# A helical minibinder against the ribosome maturation factor RimM

Target, RimM from Eubacteriaceae: MSEKDNLVIGKIVASHGIKGEVKVMPITDDMHRFDDLEEIIVNTDGVKKNLLITGIRYHKNMVLITFADIKDRNGADRLKDSLIEISREDAPPLPEGRYYIVDLVGIDVFEGDIKLGVLKDVLQTGAADIYIIDTPTKQLMLPATEENILDIDIEEGKMKVSIPEGLWDL

Starting binder: QVFDPFGLTPEEMRELLRENSGSPARYEAATRLYMSARALRTGRLEDAEAVRGMTPEQMRALGDEILAELERELRQ

The site combines hydrophobic residues on the target's strands (L123, I130, M141, P143), a loop from Q124 to A127, and the C-terminal stretch from P164 to L170. At the start, binder F6 lies between the strands and the C-terminal stretch, helix 1 meets the loop, helix 2 crosses the strands, and helix 3 reaches L170. The binder has 76 residues, so higher numbers always belong to the target; lower ones are the binder's unless stated.

All structures and outcomes here are computed predictions, and binding has not been measured.

## The helix faces and the binder's N-terminal loop

Design 1 makes L16V, L33F and L40F in the starting binder and ranks far lower. The original leucines cover separate patches: L16 sits on L123 and T125, L33 on I130 and M141, and L40 on L170. The variant cannot be placed reliably, so a poor fit of the shorter valine or bulkier rings is only a guess.

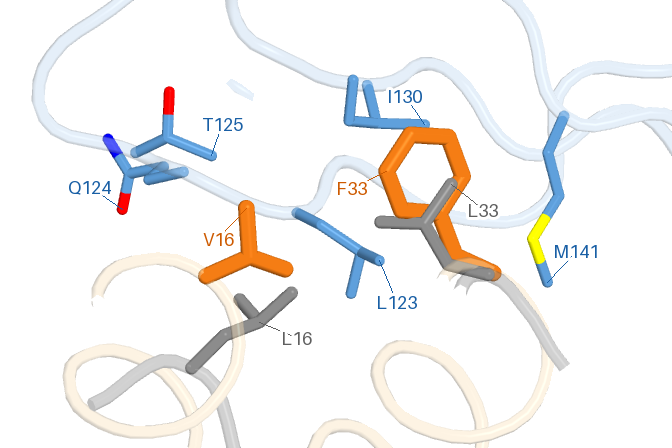
L33F and L16V near target L123, T125, I130 and M141, with old side chains gray, new ones orange and target residues blue. Dashes in these pictures mark polar contacts in a single prediction; the description keeps to bonds found in a majority of the models.

Design 2 carries P5F, E12K and R32K, and predicted affinity is much lower. F5 rests against P143, P164 and L167, but neighbouring F6 loses M141 and L167. K12 only grazes the loop where E12 met G126, while K32 keeps the arginine's contact with M141. The new ring may compete with F6, though the charge reversal could also matter.

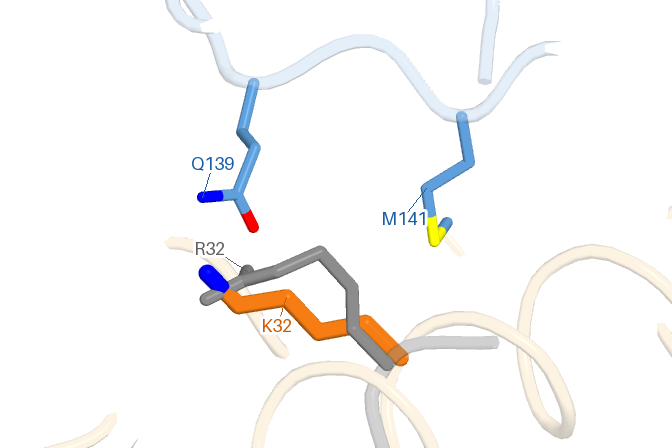
R32K beside target Q139 and M141.

With L16Q, R32F and R52N, design 3 ranks far below the start. It makes the residue over L123 polar, puts a ring where R32 lay along M141, and removes a positive charge near K138. No dependable pose emerges to show why any relief of charge repulsion fails to pay off.

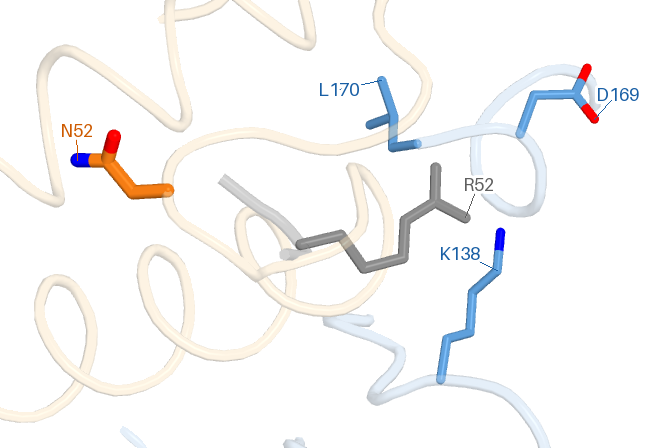
R52N overlaid on the earlier pose, near target K138, D169 and L170.

Design 4 combines F3I, L16Y and R52W, which are expected to hurt greatly. F3 only brushed E165, while large aromatics now replace the leucine on L123 and T125 and the arginine near K138. Crowding is possible, but the binder's placement is too uncertain to tell.

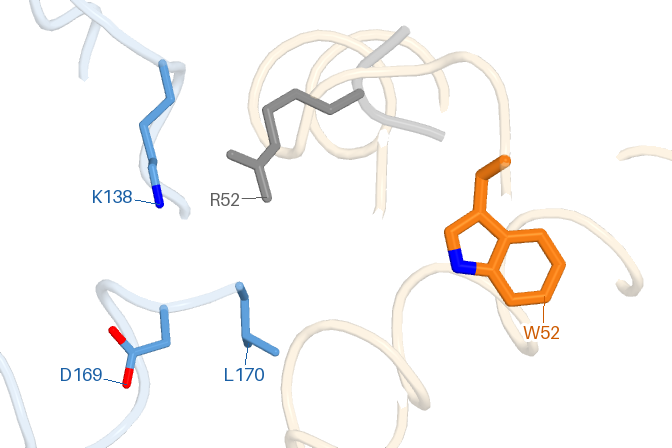
R52W overlaid on the earlier pose, with target K138, D169 and L170.

Design 5 introduces F6Y, L16T and A29L, and the modelled interaction gets stronger. Y6 keeps M141 and P143, trades L167 and L170 for I130, and hydrogen bonds to the M141 backbone, which a phenylalanine side chain cannot do. L29 settles against I132 and M141, which alanine scarcely reached, and T16 retains L123. F3 and P5 gain contacts on the target's C-terminal helix, while R26 slips off L123 and A48 off L170. The new bond and fuller packing plausibly share the credit. This becomes the running best.

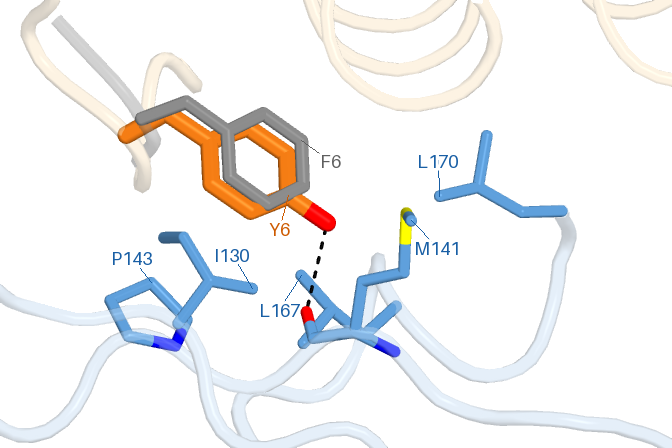
F6Y among target I130, M141, P143, L167 and L170.

## The target's C-terminus and the T125 loop

Design 6 adds L40I and R52H to the running best, and predicted affinity is far lower. L40 lay against L170 and R52 bonded to its backbone; neither replacement holds a lasting contact. The binder shifts, and F3 and P5 leave the C-terminal helix. Releasing L170 at both positions may unseat this edge.

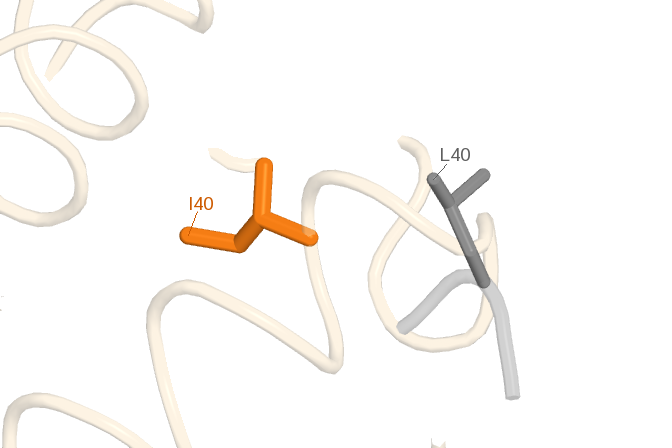
L40I, with the old binder superimposed on the new pose and no target residue near enough to draw.

Design 7, with L8F, L40A and R52A, ranks about level with the running best, which stays. F8 extends from T125 to A127 and I130, A40 still meets L170, and A52 loses the backbone bond. R32 gains a bond to the Q139 backbone, while Y6 loses its packing on M141. Gains may offset losses, and R52 appears dispensable in this combination.

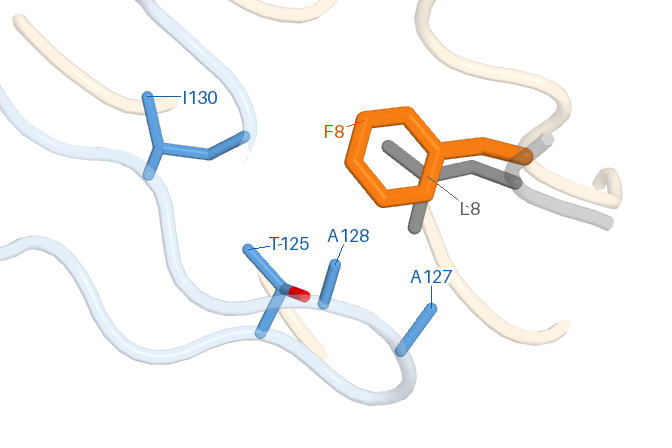
L8F near target T125, A127 and I130, with the old binder superimposed on the new pose.

In design 8, L8T and A48I make the modelled interaction much weaker. I48 reaches L170 better than alanine did, but T8 only skims T125, where leucine made firm contact, and F3 loses P164, G166 and L167. Since phenylalanine was tolerated in design 7, position 8 may need a large hydrophobic side chain to seat the binder's loop.

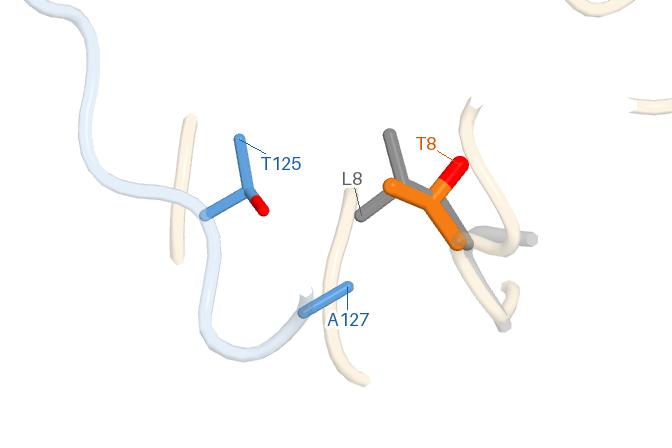
L8T beside target T125 and A127, with the old binder superimposed on the new pose.

Design 9 pairs E12I with N20G and ranks far lower. E12 rested on G126, and N20 lightly touched L123 and Q124. The variant has no trustworthy pose. Glycine and β-branched isoleucine are less favorable in helices than the best helix formers, so helix 1 itself may suffer.

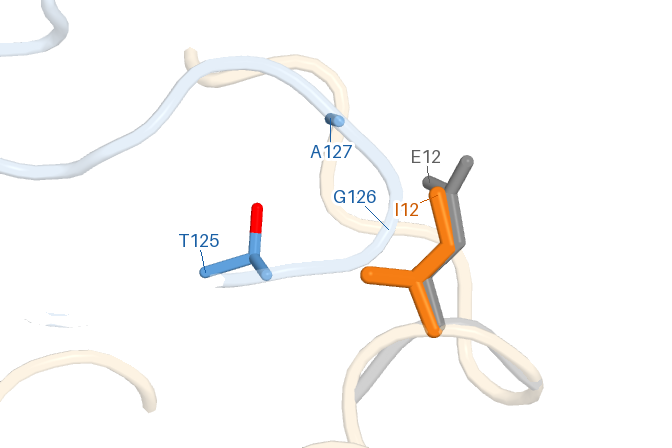
E12I overlaid on the earlier pose, by target T125, G126 and A127.

For design 10, the mutations are E12Q, T16M and L40R, and predicted affinity falls sharply. They neutralize the residue at G126, lengthen the one on L123, and put a charge where leucine met L170. The last seems a poor match for a hydrophobic contact, but without a reliable pose the cause stays open.

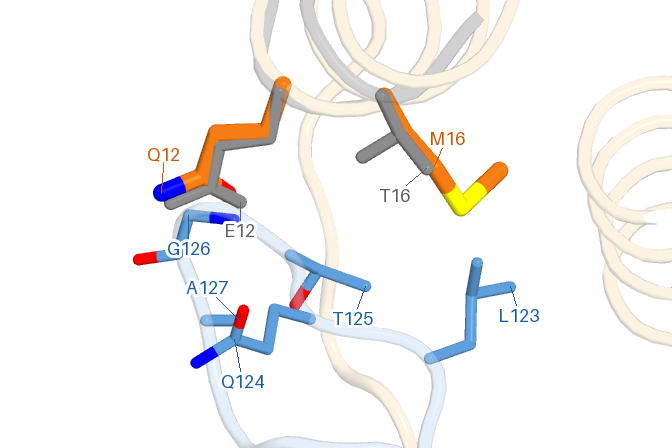
T16M and E12Q overlaid on the earlier pose, along target L123 to A127.

## Around L123, Q124 and M141

Design 11 makes N20Y and S36N, which together are expected to help. Where N20 hardly reached the target, Y20 lies on L123 and hydrogen bonds to the Q124 backbone. N36 keeps the serine's contact with L170. R26 and L29 close onto L123 as T16 leaves it, and Y6 takes over L167 from F3 and P5. Tyrosine seems suited to a hydrophobic side chain flanked by accessible backbone, though its effect is not isolated. Both mutations enter the running best.

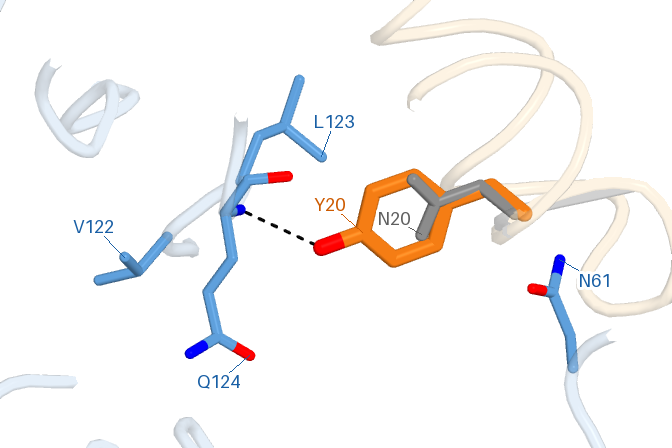
N20Y near target V122, L123 and Q124, with the old binder superimposed on the new pose.

Design 12 carries F3Y, Y6I and R32N, and ranks far lower. I6 keeps only L167, giving up I130, M141, P143 and the backbone bond. Y3 loosens from P164 and G166, while N32 stays on M141 and bonds to Q139. Losing the tyrosine's reach across the strands is the likeliest cost.

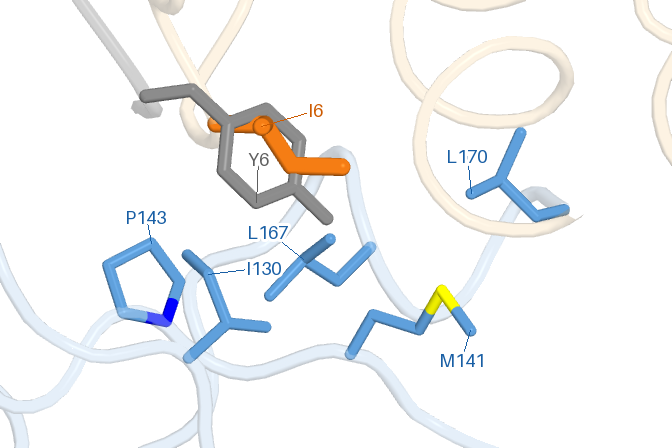
Y6I among target I130, M141, P143 and L167.

P5L, R18A and E19L, in design 13, leave predicted affinity essentially unchanged. L5 meets P164, and A18 grazes target K11. Whereas E19 brushed Q124, L19 contacts another patch, target K11, M25 and I27, and its backbone bonds to that lysine. F3 loses G166 and Y6 loses L167, perhaps cancelling these gains. The mutations are not kept.

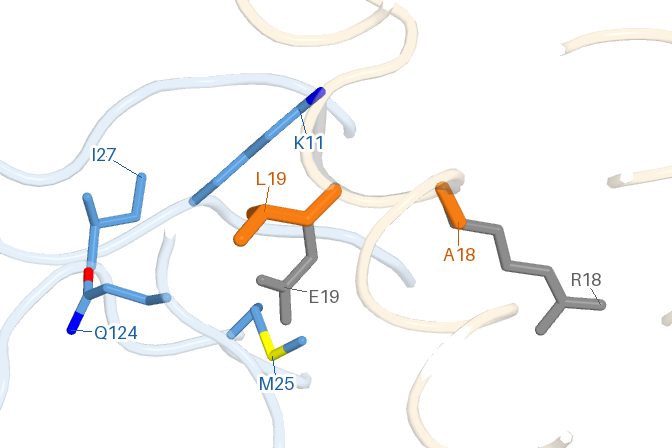
E19L and R18A near target K11, M25, I27 and Q124, with the old binder superimposed on the new pose.

Design 14 combines Y6G, E12K and R26W, and the modelled interaction gets far weaker. Glycine removes the ring on M141 and P143, tryptophan cannot form R26's salt bridge with D121, and lysine reverses a charge beside G126. Any of these could contribute, and the variant's position on the target is unresolved.

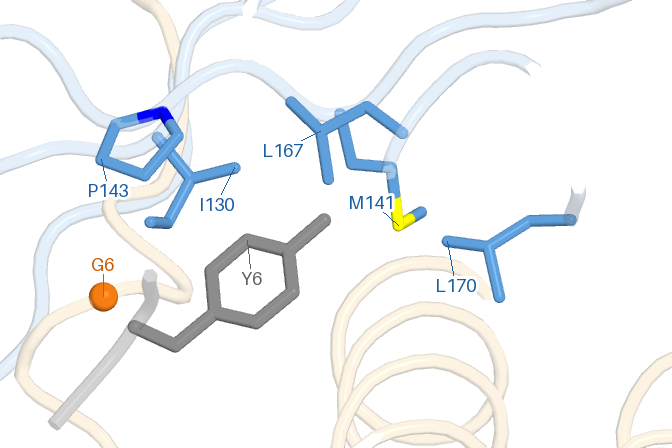
Y6G overlaid on the earlier pose, among target I130, M141, P143 and L167.

## The rim at Q124, D169 and D121

With E19R, S21M and E49R, design 15 has higher predicted affinity. R19 lies along Q124 and bonds to its backbone, where glutamate made only glancing contact. R49 bonds to the D169 backbone from a previously unengaged position, and L45 also meets D169 as A48 leaves L170. Position 21 has no lasting contact before or after. Arginine's long reach and hydrogen bond donors probably suit these edges, and positive charge may suit the acidic target. This is the new running best.

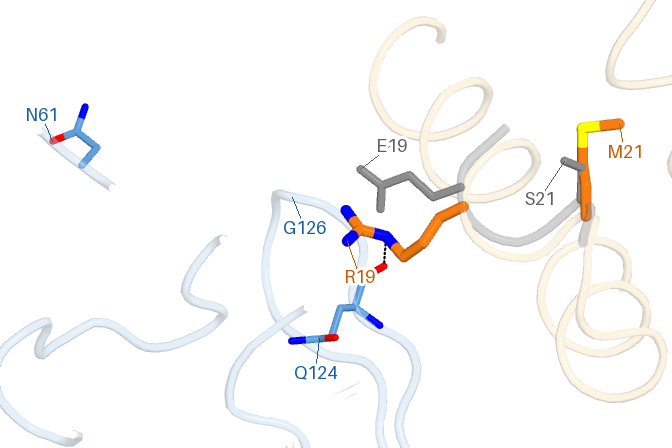
E19R and S21M with target N61, Q124 and G126.

Design 16 introduces E12V, Y20L and N36L, and ranks far lower. Leucine lacks the hydroxyl that lets Y20 bond to Q124, and the other mutations remove polar groups near the T125 loop and L170. No credible pose results, so the cost of those polar groups remains an inference.

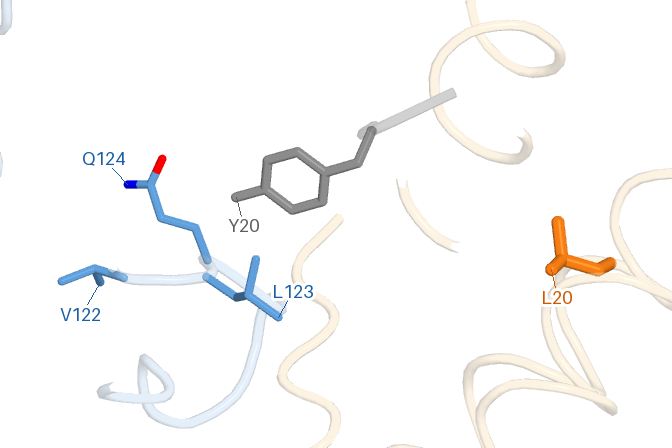
Y20L overlaid on the earlier pose, beside target V122, L123 and Q124.

In design 17, R26H, A30P and R52E are expected to hurt. H26 hydrogen bonds to D121 but gives up the salt bridge and L123. P30 meets L123 more closely than alanine did, yet L29 loses I132, possibly because proline strains helix 2. E52 drops the bond to the L170 backbone and may be repelled by the acidic C-terminus.

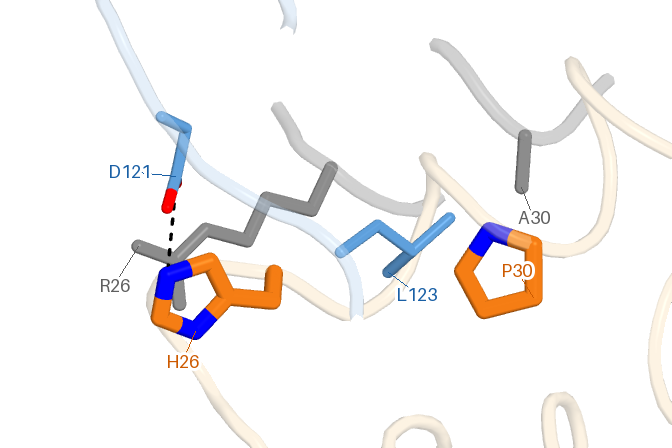
R26H and A30P beside target D121 and L123.

## The whole interface

The best overall is design 15, which ranks far above the start and carries F6Y, L16T, E19R, N20Y, S21M, A29L, S36N and E49R. Its interface is predicted with confidence.

Final binder: QVFDPYGLTPEEMRETLRRYMGSPARYELATRLYMNARALRTGRLEDARAVRGMTPEQMRALGDEILAELERELRQ

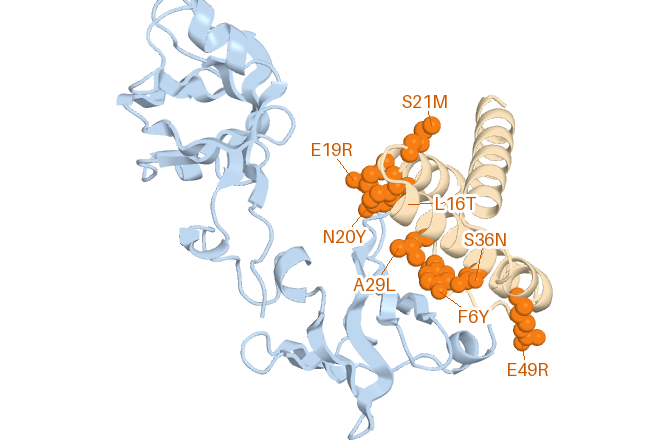
The final complex, with the target pale blue, the binder pale orange and the mutated side chains as orange spheres.

The predictions favor a hydrophobic centre surrounded by hydrogen bonds to the target's backbone, although the mutations came in groups and individual roles are inferred. At the centre, they favor tyrosine at 6, covering I130, M141, P143 and L167 while bonding to M141, and leucines at 29 and 33 on the strands. A large hydrophobic residue at 8 suits T125, and F3 and L40 hold the C-terminal stretch.

Around the rim, they favor side chains that can donate hydrogen bonds: T16 to the backbone of T125, R19 and Y20 to that of Q124, and R49 and the more dispensable R52 to those of D169 and L170. Arginine at 26 supplies the salt bridge to D121.

They disfavor combinations that remove the ring at 6, put a small polar residue at 8, replace E12 or R26, release L170 at both 40 and 52, or bring glycine or proline into the contacting helices. Extra hydrophobic contact brings no predicted gain in the designs where it comes at the expense of the binder's N-terminal loop without better support elsewhere.